# Mutating a minibinder against a KTSC domain-containing protein

Our target is a KTSC domain-containing protein from Bacteroidota.

Target sequence: MKNKFIELSLGNHTISHGYDADNKEILEEIELPFSRKLVAVSRIKSVSEKYILLDYLDGRCVYWEYEESYKAVKKALKKK

Starting minibinder: SEDEKEEKEIIALLKSVRLKSDLIQRRLNEFIDSLKQALKEGDLERAVTIINNIDMLLPYIKSVDPAAAKKIEFVIKRAEEFLKRLIKRLEEQQ

In silico complex, binder last:
């Protein structure tokens, strides 16, 4: 999967800063309009129905909302 | 080369931004240094990821300096087009 890129319409994102003392995830939510972004397939950690999970700073993660259907994204990611 | 010139201009434009917030400035500077290193190594996957991370800073930058945010947004678009061109060239060589 090296050097494979896909283009997604990405908008709102949530940065995960890890977990607090009560084991609750510390989230920072940012609103942005959808716009076309290039994403390296190898950097996508997971895909949910509304978000892709990507690396952020220092081992933190970002959940980034995508506009495409979940089925379309899974199809684009499943094969080389 | 034309690619080396564009790379240097993108980095220089990003580095020229001065923000009142030390926290936001440090985050931006960290991304700029990482981007420069990724481009030097030819690591296009990492370079794309870093550009997207800078894009995520735009709301914070806009809150402290709307003019700086507009400049960074423009540079991000230039960087995206530059990276797309490099990726296309790499794909054509394979």
């Amino acid at each position: 999967m090296k050097n494979k890129f896909i283009e997604l319409s990405l908008g709102n994102h949530t940065i995960s800063h890890g977990y607090d003392a009560d084991n609750k995830e510390i989230l920072e939510e940012i609103e942005l309009p959808f716009s076309r972004k290039l994403v390296a397939v190898s950097r996508i950690k997971s895909v949910s129905e509304k978000y892709i999970l990507l690396d952020y700073l220092d081992g933190r993660c970002v959940y980034w909302e995508y506009e495409e259907s979940y089925k379309a994204v899974k199809k684009a990611l499943k094969k080389k | 080369s034309e690619d080396e010139k564009e790379e240097k201009e993108i980095i220089a434009l990003l580095k020229s931004v001065r923000l009142k917030s030390d926290l936001i400035q440090r985050r931006l500077n960290e991304f700029i240094d990482s981007l420069k290193q990724a481009l030097k190594e030819g690591d296009l996957e990492r370079a794309v990821t870093i550009i997207n991370n800078i894009d995520m800073l735009l709301p914070y930058i806009k809150s402290v300096d709307p003019a700086a945010a507009k400049k960074i947004e423009f540079v991000i678009k230039r960087a995206e087009e530059f990276l797309k061109r490099l990726i296309k060239r790499l794909e054509e060589q394979q």

Every structure and binding effect we discuss is a computational prediction, not a measurement.

## E80Y

We begin in binder helix 4, where Glu80 forms a salt bridge with the target's Lys37. Make it tyrosine, and predicted binding is much stronger. The ring lies against target Lys37 and Leu38, while binder Val48 and Asp55 pick up packing too. Covering these side chains is apparently worth more than the charge pair. This mutant becomes the best design so far.

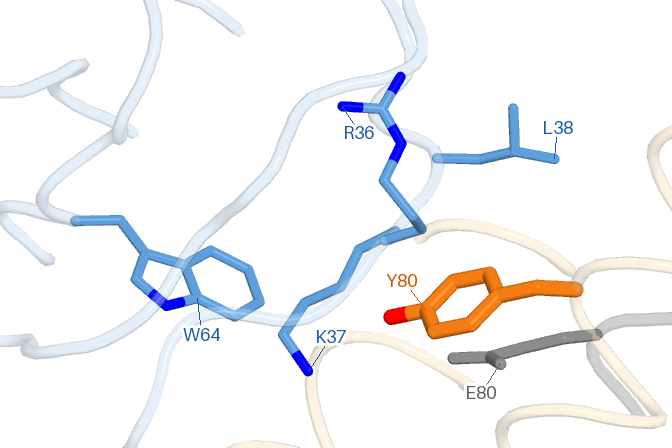
E80Y near target Lys37 and Leu38, with the old side chain gray, the new one orange and target residues blue. Only one of the repeated predictions is pictured each time, with dashes for its possible hydrogen bonds; the text goes by what most predictions agree on, which may be fewer bonds.

## L44K + Y80V + K84R

Now take three binder residues together: Leu44 grazes target Phe5, Tyr80 rests on Lys37 and Leu38, and Lys84 pairs with Glu7. Predicted affinity is far lower, so we keep E80Y alone. Lys44 still grazes the target and Arg84 retains the salt bridge, but Val80 makes no lasting contact. Valine may be too short, though we cannot separate the mutations.

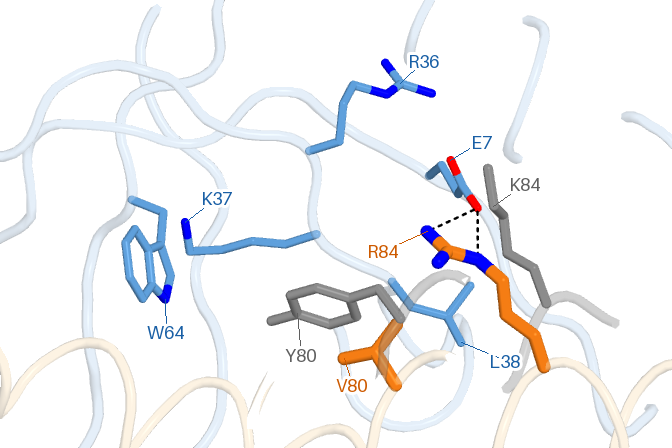
Y80V and K84R, with target Glu7, Lys37 and Leu38.

## V48Y

In binder helix 3, Val48 nestles against the target's Phe5, Leu38 and Val39. Tyrosine here is expected to reduce affinity sharply, and valine stays. The mutant has no reliable modelled placement on the target, so we can only infer that the ring is too bulky for this hydrophobic patch.

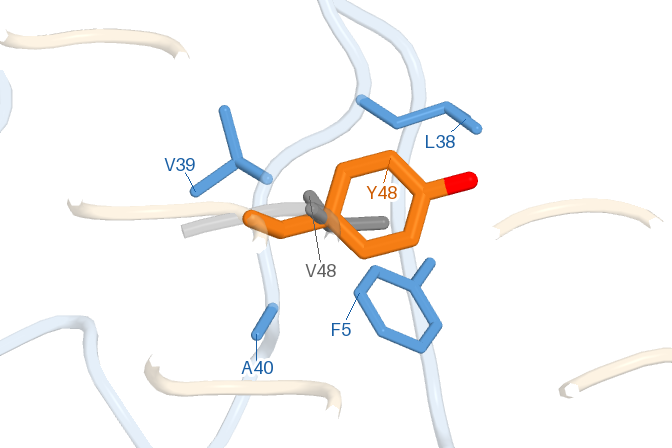
V48Y beside target Phe5, Leu38, Val39 and Ala40.

## M56R

Two turns along, binder Met56 lies against target Tyr56, Val62 and Trp64. What happens with arginine? Predicted binding is far weaker, and we retain methionine. The binding arrangement becomes uncertain, plausibly because burying a charge among these largely nonpolar side chains is costly.

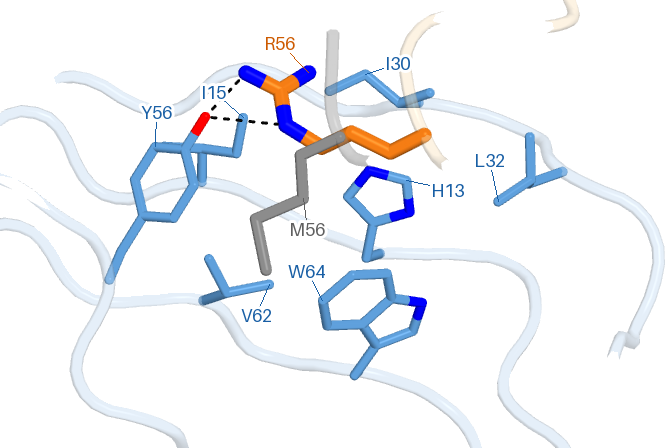
M56R with nearby target residues, including Tyr56, Val62 and Trp64.

## Y80R

Back to binder Tyr80, resting on target Lys37 and Leu38. With arginine, predicted affinity is lower, so tyrosine remains. Arg80 still lies along the lysine but loses the leucine. Less coverage, and a positive charge beside another, could both contribute.

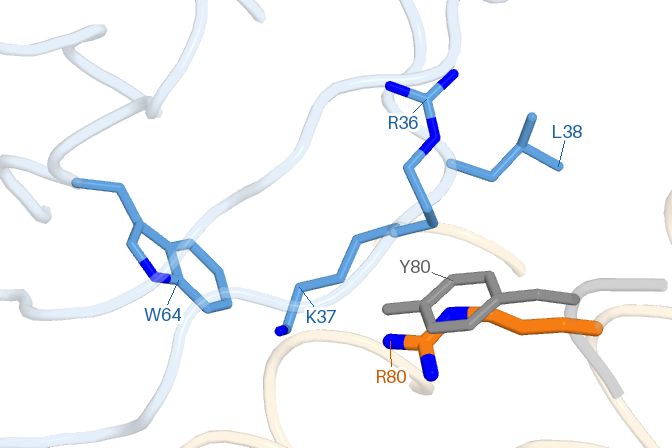
Y80R near target Arg36, Lys37, Leu38 and Trp64.

## N53D

Asn53, in binder helix 3, touches the target's Tyr56. Changing it to aspartate is expected to enhance affinity. Asp53 forms a salt bridge with target Arg43, and that is the likely reason: a side chain of nearly the same shape now complements a neighboring charge. We carry N53D forward.

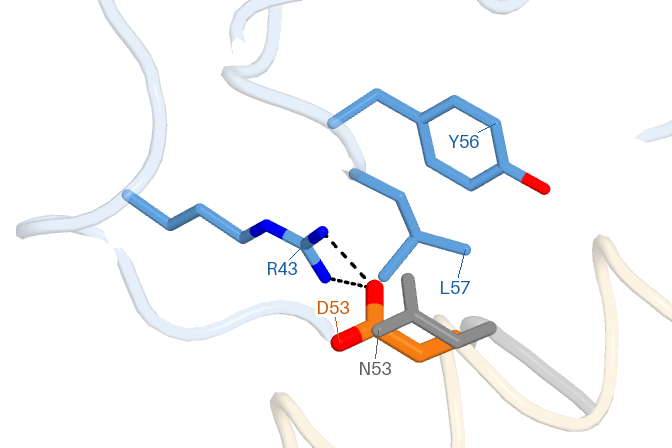
N53D with target Arg43, Tyr56 and Leu57.

## T49N + Y80H

Binder Thr49 packs against target Arg43 and shares a backbone hydrogen bond with it, while Tyr80 covers Lys37 and Leu38. Substitute asparagine and histidine, and predicted binding is stronger. Asn49 keeps the hydrogen bond. His80 preserves the ring packing and adds a hydrogen bond to the backbone of target Leu38. That may explain the gain, but neither mutation is tested alone. Both join the best design so far.

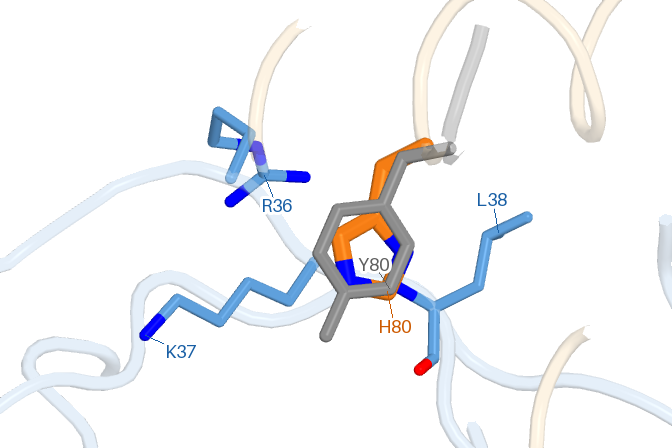
Y80H beside target Arg36, Lys37 and Leu38.

## F82L

Phe82, in binder helix 4, has no persistent contact with the target. Leucine leaves predicted affinity essentially unchanged. It makes no lasting contact either, which probably explains the indifference, and we keep phenylalanine.

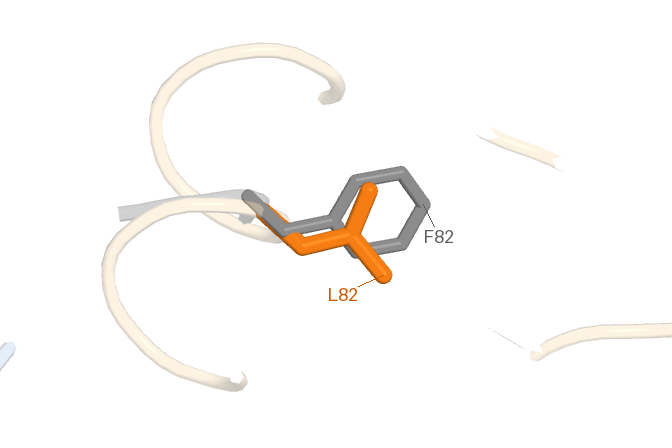
F82L, with no target residue close enough to draw.

## L28F + E73V

Leu28, in binder helix 2, does not engage the target, while Glu73, in helix 4, touches target Pro33. For this mutant, predicted binding is about the same. Phe28 stays out of contact and Val73 still meets the proline, so the interface seems to gain little. Neither mutation is kept.

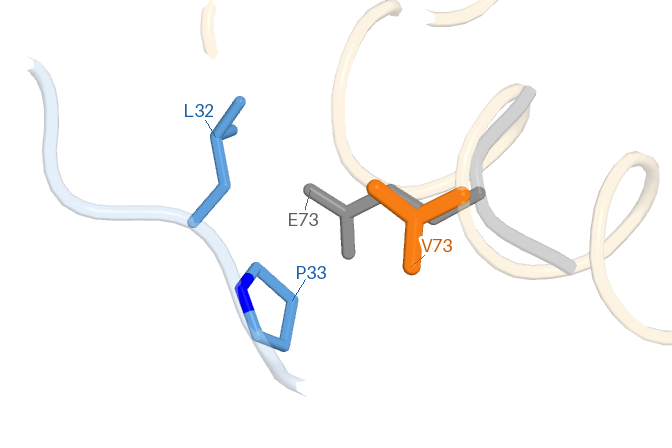
E73V near target Leu32 and Pro33.

## F31G + H80Q + E91V

Binder Phe31 leans on target Leu57, His80 holds Lys37 and Leu38, and Glu91 packs against Met1 and hydrogen-bonds to its backbone. Together, these mutations are expected to reduce affinity, and we set them aside. Gly31 loses the leucine, Gln80 keeps its backbone hydrogen bond but stops packing against Leu38, and Val91 retains only packing. Any of those losses could matter.

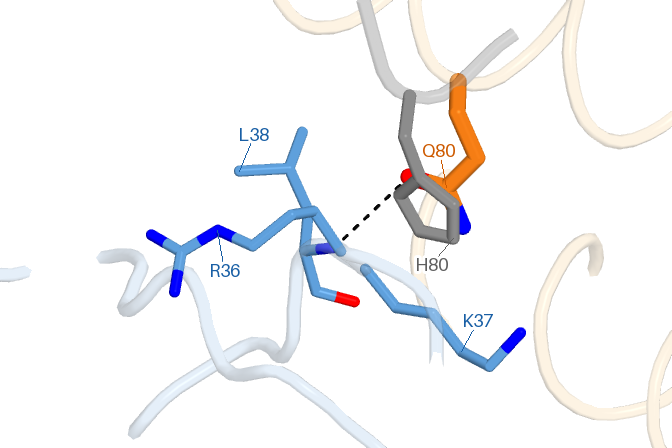
H80Q with target Arg36, Lys37 and Leu38.

## M56D

Binder Met56 now touches target Leu54 as well as Tyr56, Val62 and Trp64. Put aspartate there, and predicted affinity is much lower, with no dependable model of the complex. Both charges have now fared badly, which suggests that this site needs a nonpolar side chain. Methionine stays.

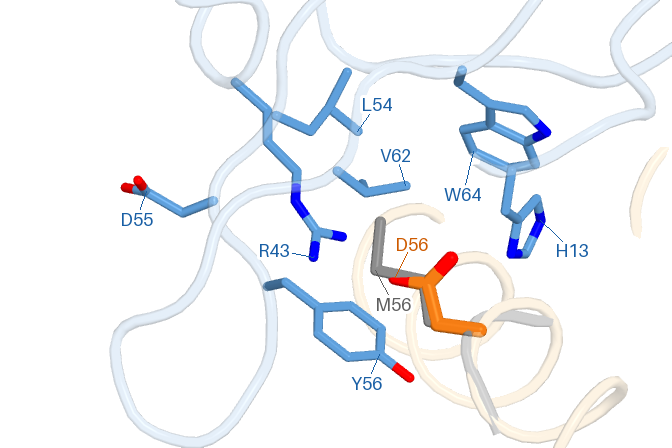
M56D laid onto the earlier design's pose, near target Leu54, Tyr56, Val62 and Trp64.

## N49E + Y60E

Binder Asn49 shares its backbone hydrogen bond with target Arg43, and binder Tyr60 hydrogen-bonds to the target's Arg60. With glutamate at both positions, predicted binding is far weaker. Glu49 does form a salt bridge with Arg43, but Glu60 sits near the target's Glu28. The binder shifts, and its helix 2 loses contacts with target Leu57 and Asp58. Repulsion may contribute, although the pair leaves the cause open. We keep neither.

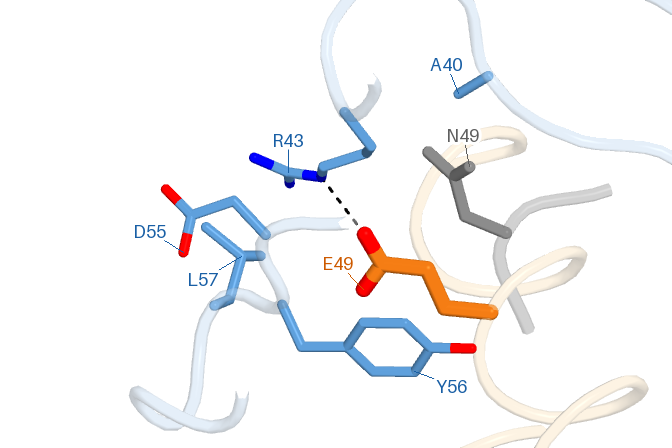
N49E near target Arg43, Tyr56 and Leu57.

## I50T

Ile50 belongs to binder helix 3 but makes no sustained target contact. With threonine, predicted affinity hardly moves. The new side chain also stays off the interface, presumably the reason, and isoleucine remains.

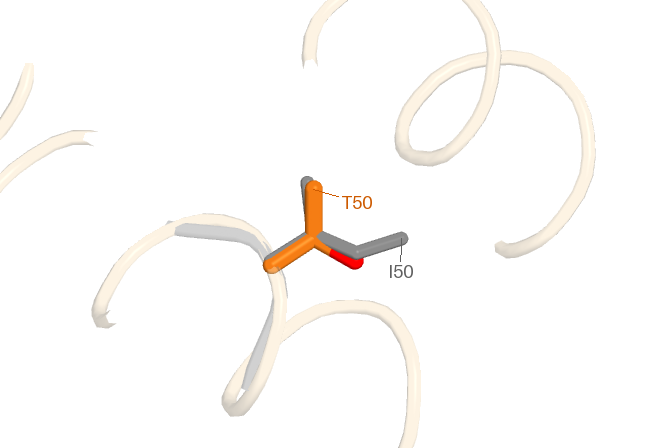
I50T, with no target residue near enough to show.

## N49A + L83V

Here we change binder Asn49, the partner of target Arg43, and Leu83, which just brushes Leu38. Predicted binding is weaker, so both original residues stay. Ala49 contacts target Tyr56 and Leu57 instead, and Val83 loses touch. Again the binder shifts, losing helix 2 contacts. Both mutants that replace Asn49 move this way, hinting that it helps set the binder's position, though each carries another mutation.

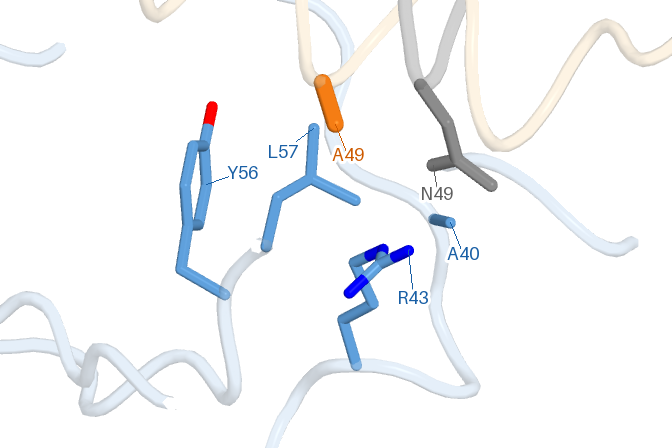
N49A with target Ala40, Arg43, Tyr56 and Leu57.

## K84L

Binder Lys84 packs against target Met1 and Glu7 and forms a salt bridge with that glutamate. Leucine in its place is expected to reduce affinity. It still touches Glu7, but cannot pair with the charge and no longer reaches Met1. The salt bridge probably matters here, and we keep lysine.

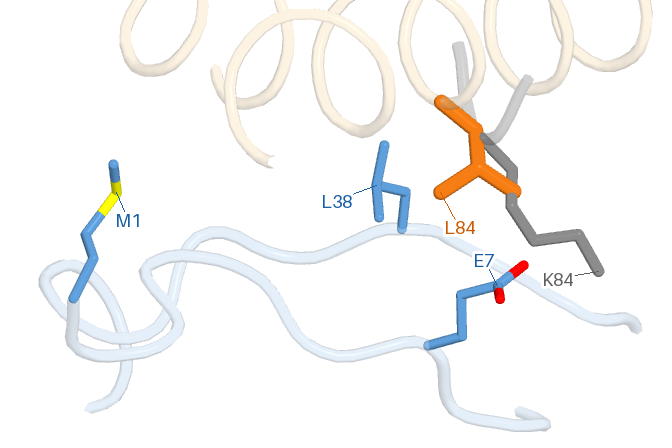
K84L beside target Met1, Glu7 and Leu38.

## D55W + M56L + S63K

All three mutations fall in binder helix 3. Asp55 hydrogen-bonds to target His13, pairs with Lys37 and touches Trp64. Met56 lies on target Leu54, Tyr56, Val62 and Trp64, while Ser63 has no regular partner. Predicted affinity is higher, and this becomes the best design so far.

Trp55 gives up the polar bonds and spreads across target Leu32, Lys37 and Trp64. Leu56 keeps the site nonpolar, touching target His13, Tyr56, Val62 and Trp64, and Lys63 stays out of contact. Broader packing by tryptophan is a plausible explanation, but no mutant isolates it.

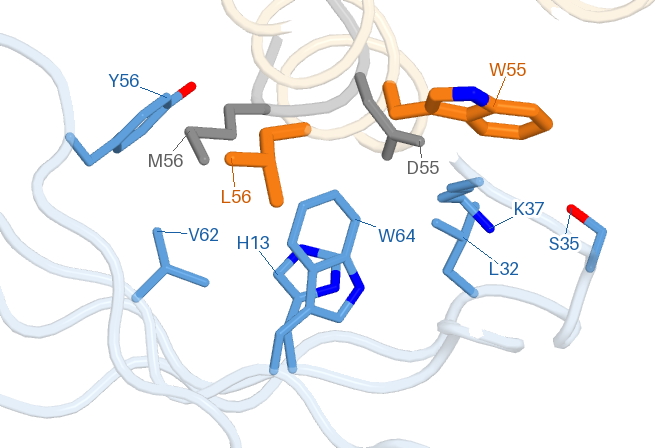
D55W and M56L, with target residues including His13, Leu32, Lys37, Tyr56, Val62 and Trp64.

## V48I

Return to binder Val48, against target Phe5, Leu38 and Val39. Isoleucine makes no appreciable difference to predicted binding. It touches the same residues, suggesting room for an extra carbon but no reward for it. We stay with valine.

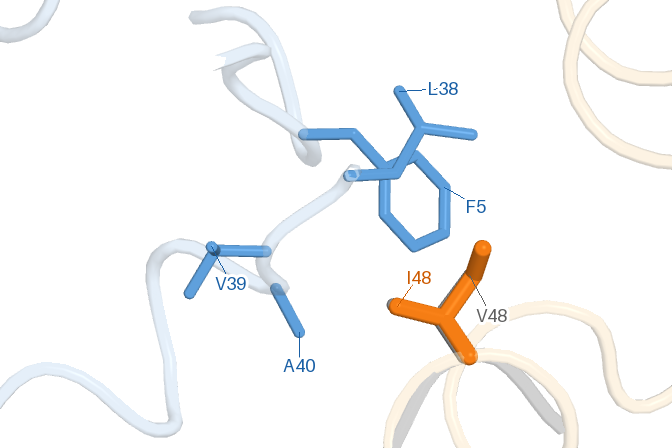
V48I near target Phe5, Leu38, Val39 and Ala40.

## What the predictions favor

The best design overall carries T49N + N53D + D55W + M56L + S63K + Y80H. Its predicted binding is much stronger than the starting design's, and its interface is modelled with confidence.

Final sequence: SEDEKEEKEIIALLKSVRLKSDLIQRRLNEFIDSLKQALKEGDLERAVNIINDIWLLLPYIKKVDPAAAKKIEFVIKRAHEFLKRLIKRLEEQQ

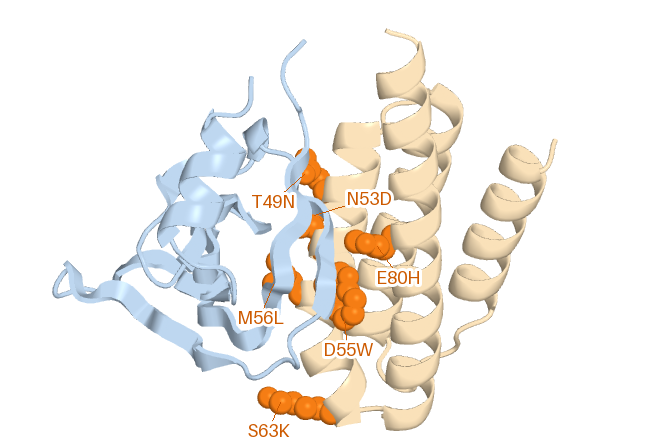
The final complex, with the target pale blue, the binder pale orange and side chains that differ from the start as orange spheres.

So what does this target want? The predictions favor nonpolar packing from binder helix 3 onto the target's strands. Position 48 suits a compact branched residue, valine or isoleucine, against target Phe5, Leu38 and Val39. Position 56 suits methionine or leucine against target Tyr56, Val62 and Trp64. Next door, position 55 accommodates tryptophan, although its benefit is seen only in combination.

In helix 4, the predictions favor a ring at position 80, tyrosine or histidine, beside target Lys37. In the final model, His80 also touches target Arg36 and hydrogen-bonds to Glu7, having left Leu38.

Around this packing, they favor matched charges: binder Asp53 with target Arg43, and binder Lys84 with target Glu7. With less certainty, they support keeping binder Asn49 by target Arg43, Phe31 on Leu57 and Tyr60 by Glu28.

They argue against tyrosine's bulk at binder position 48, either charge at 56, arginine at 80, losing the charge at 84, and probably an acid at 60. Changes at noncontacting positions such as 50 and 82 are expected to offer little.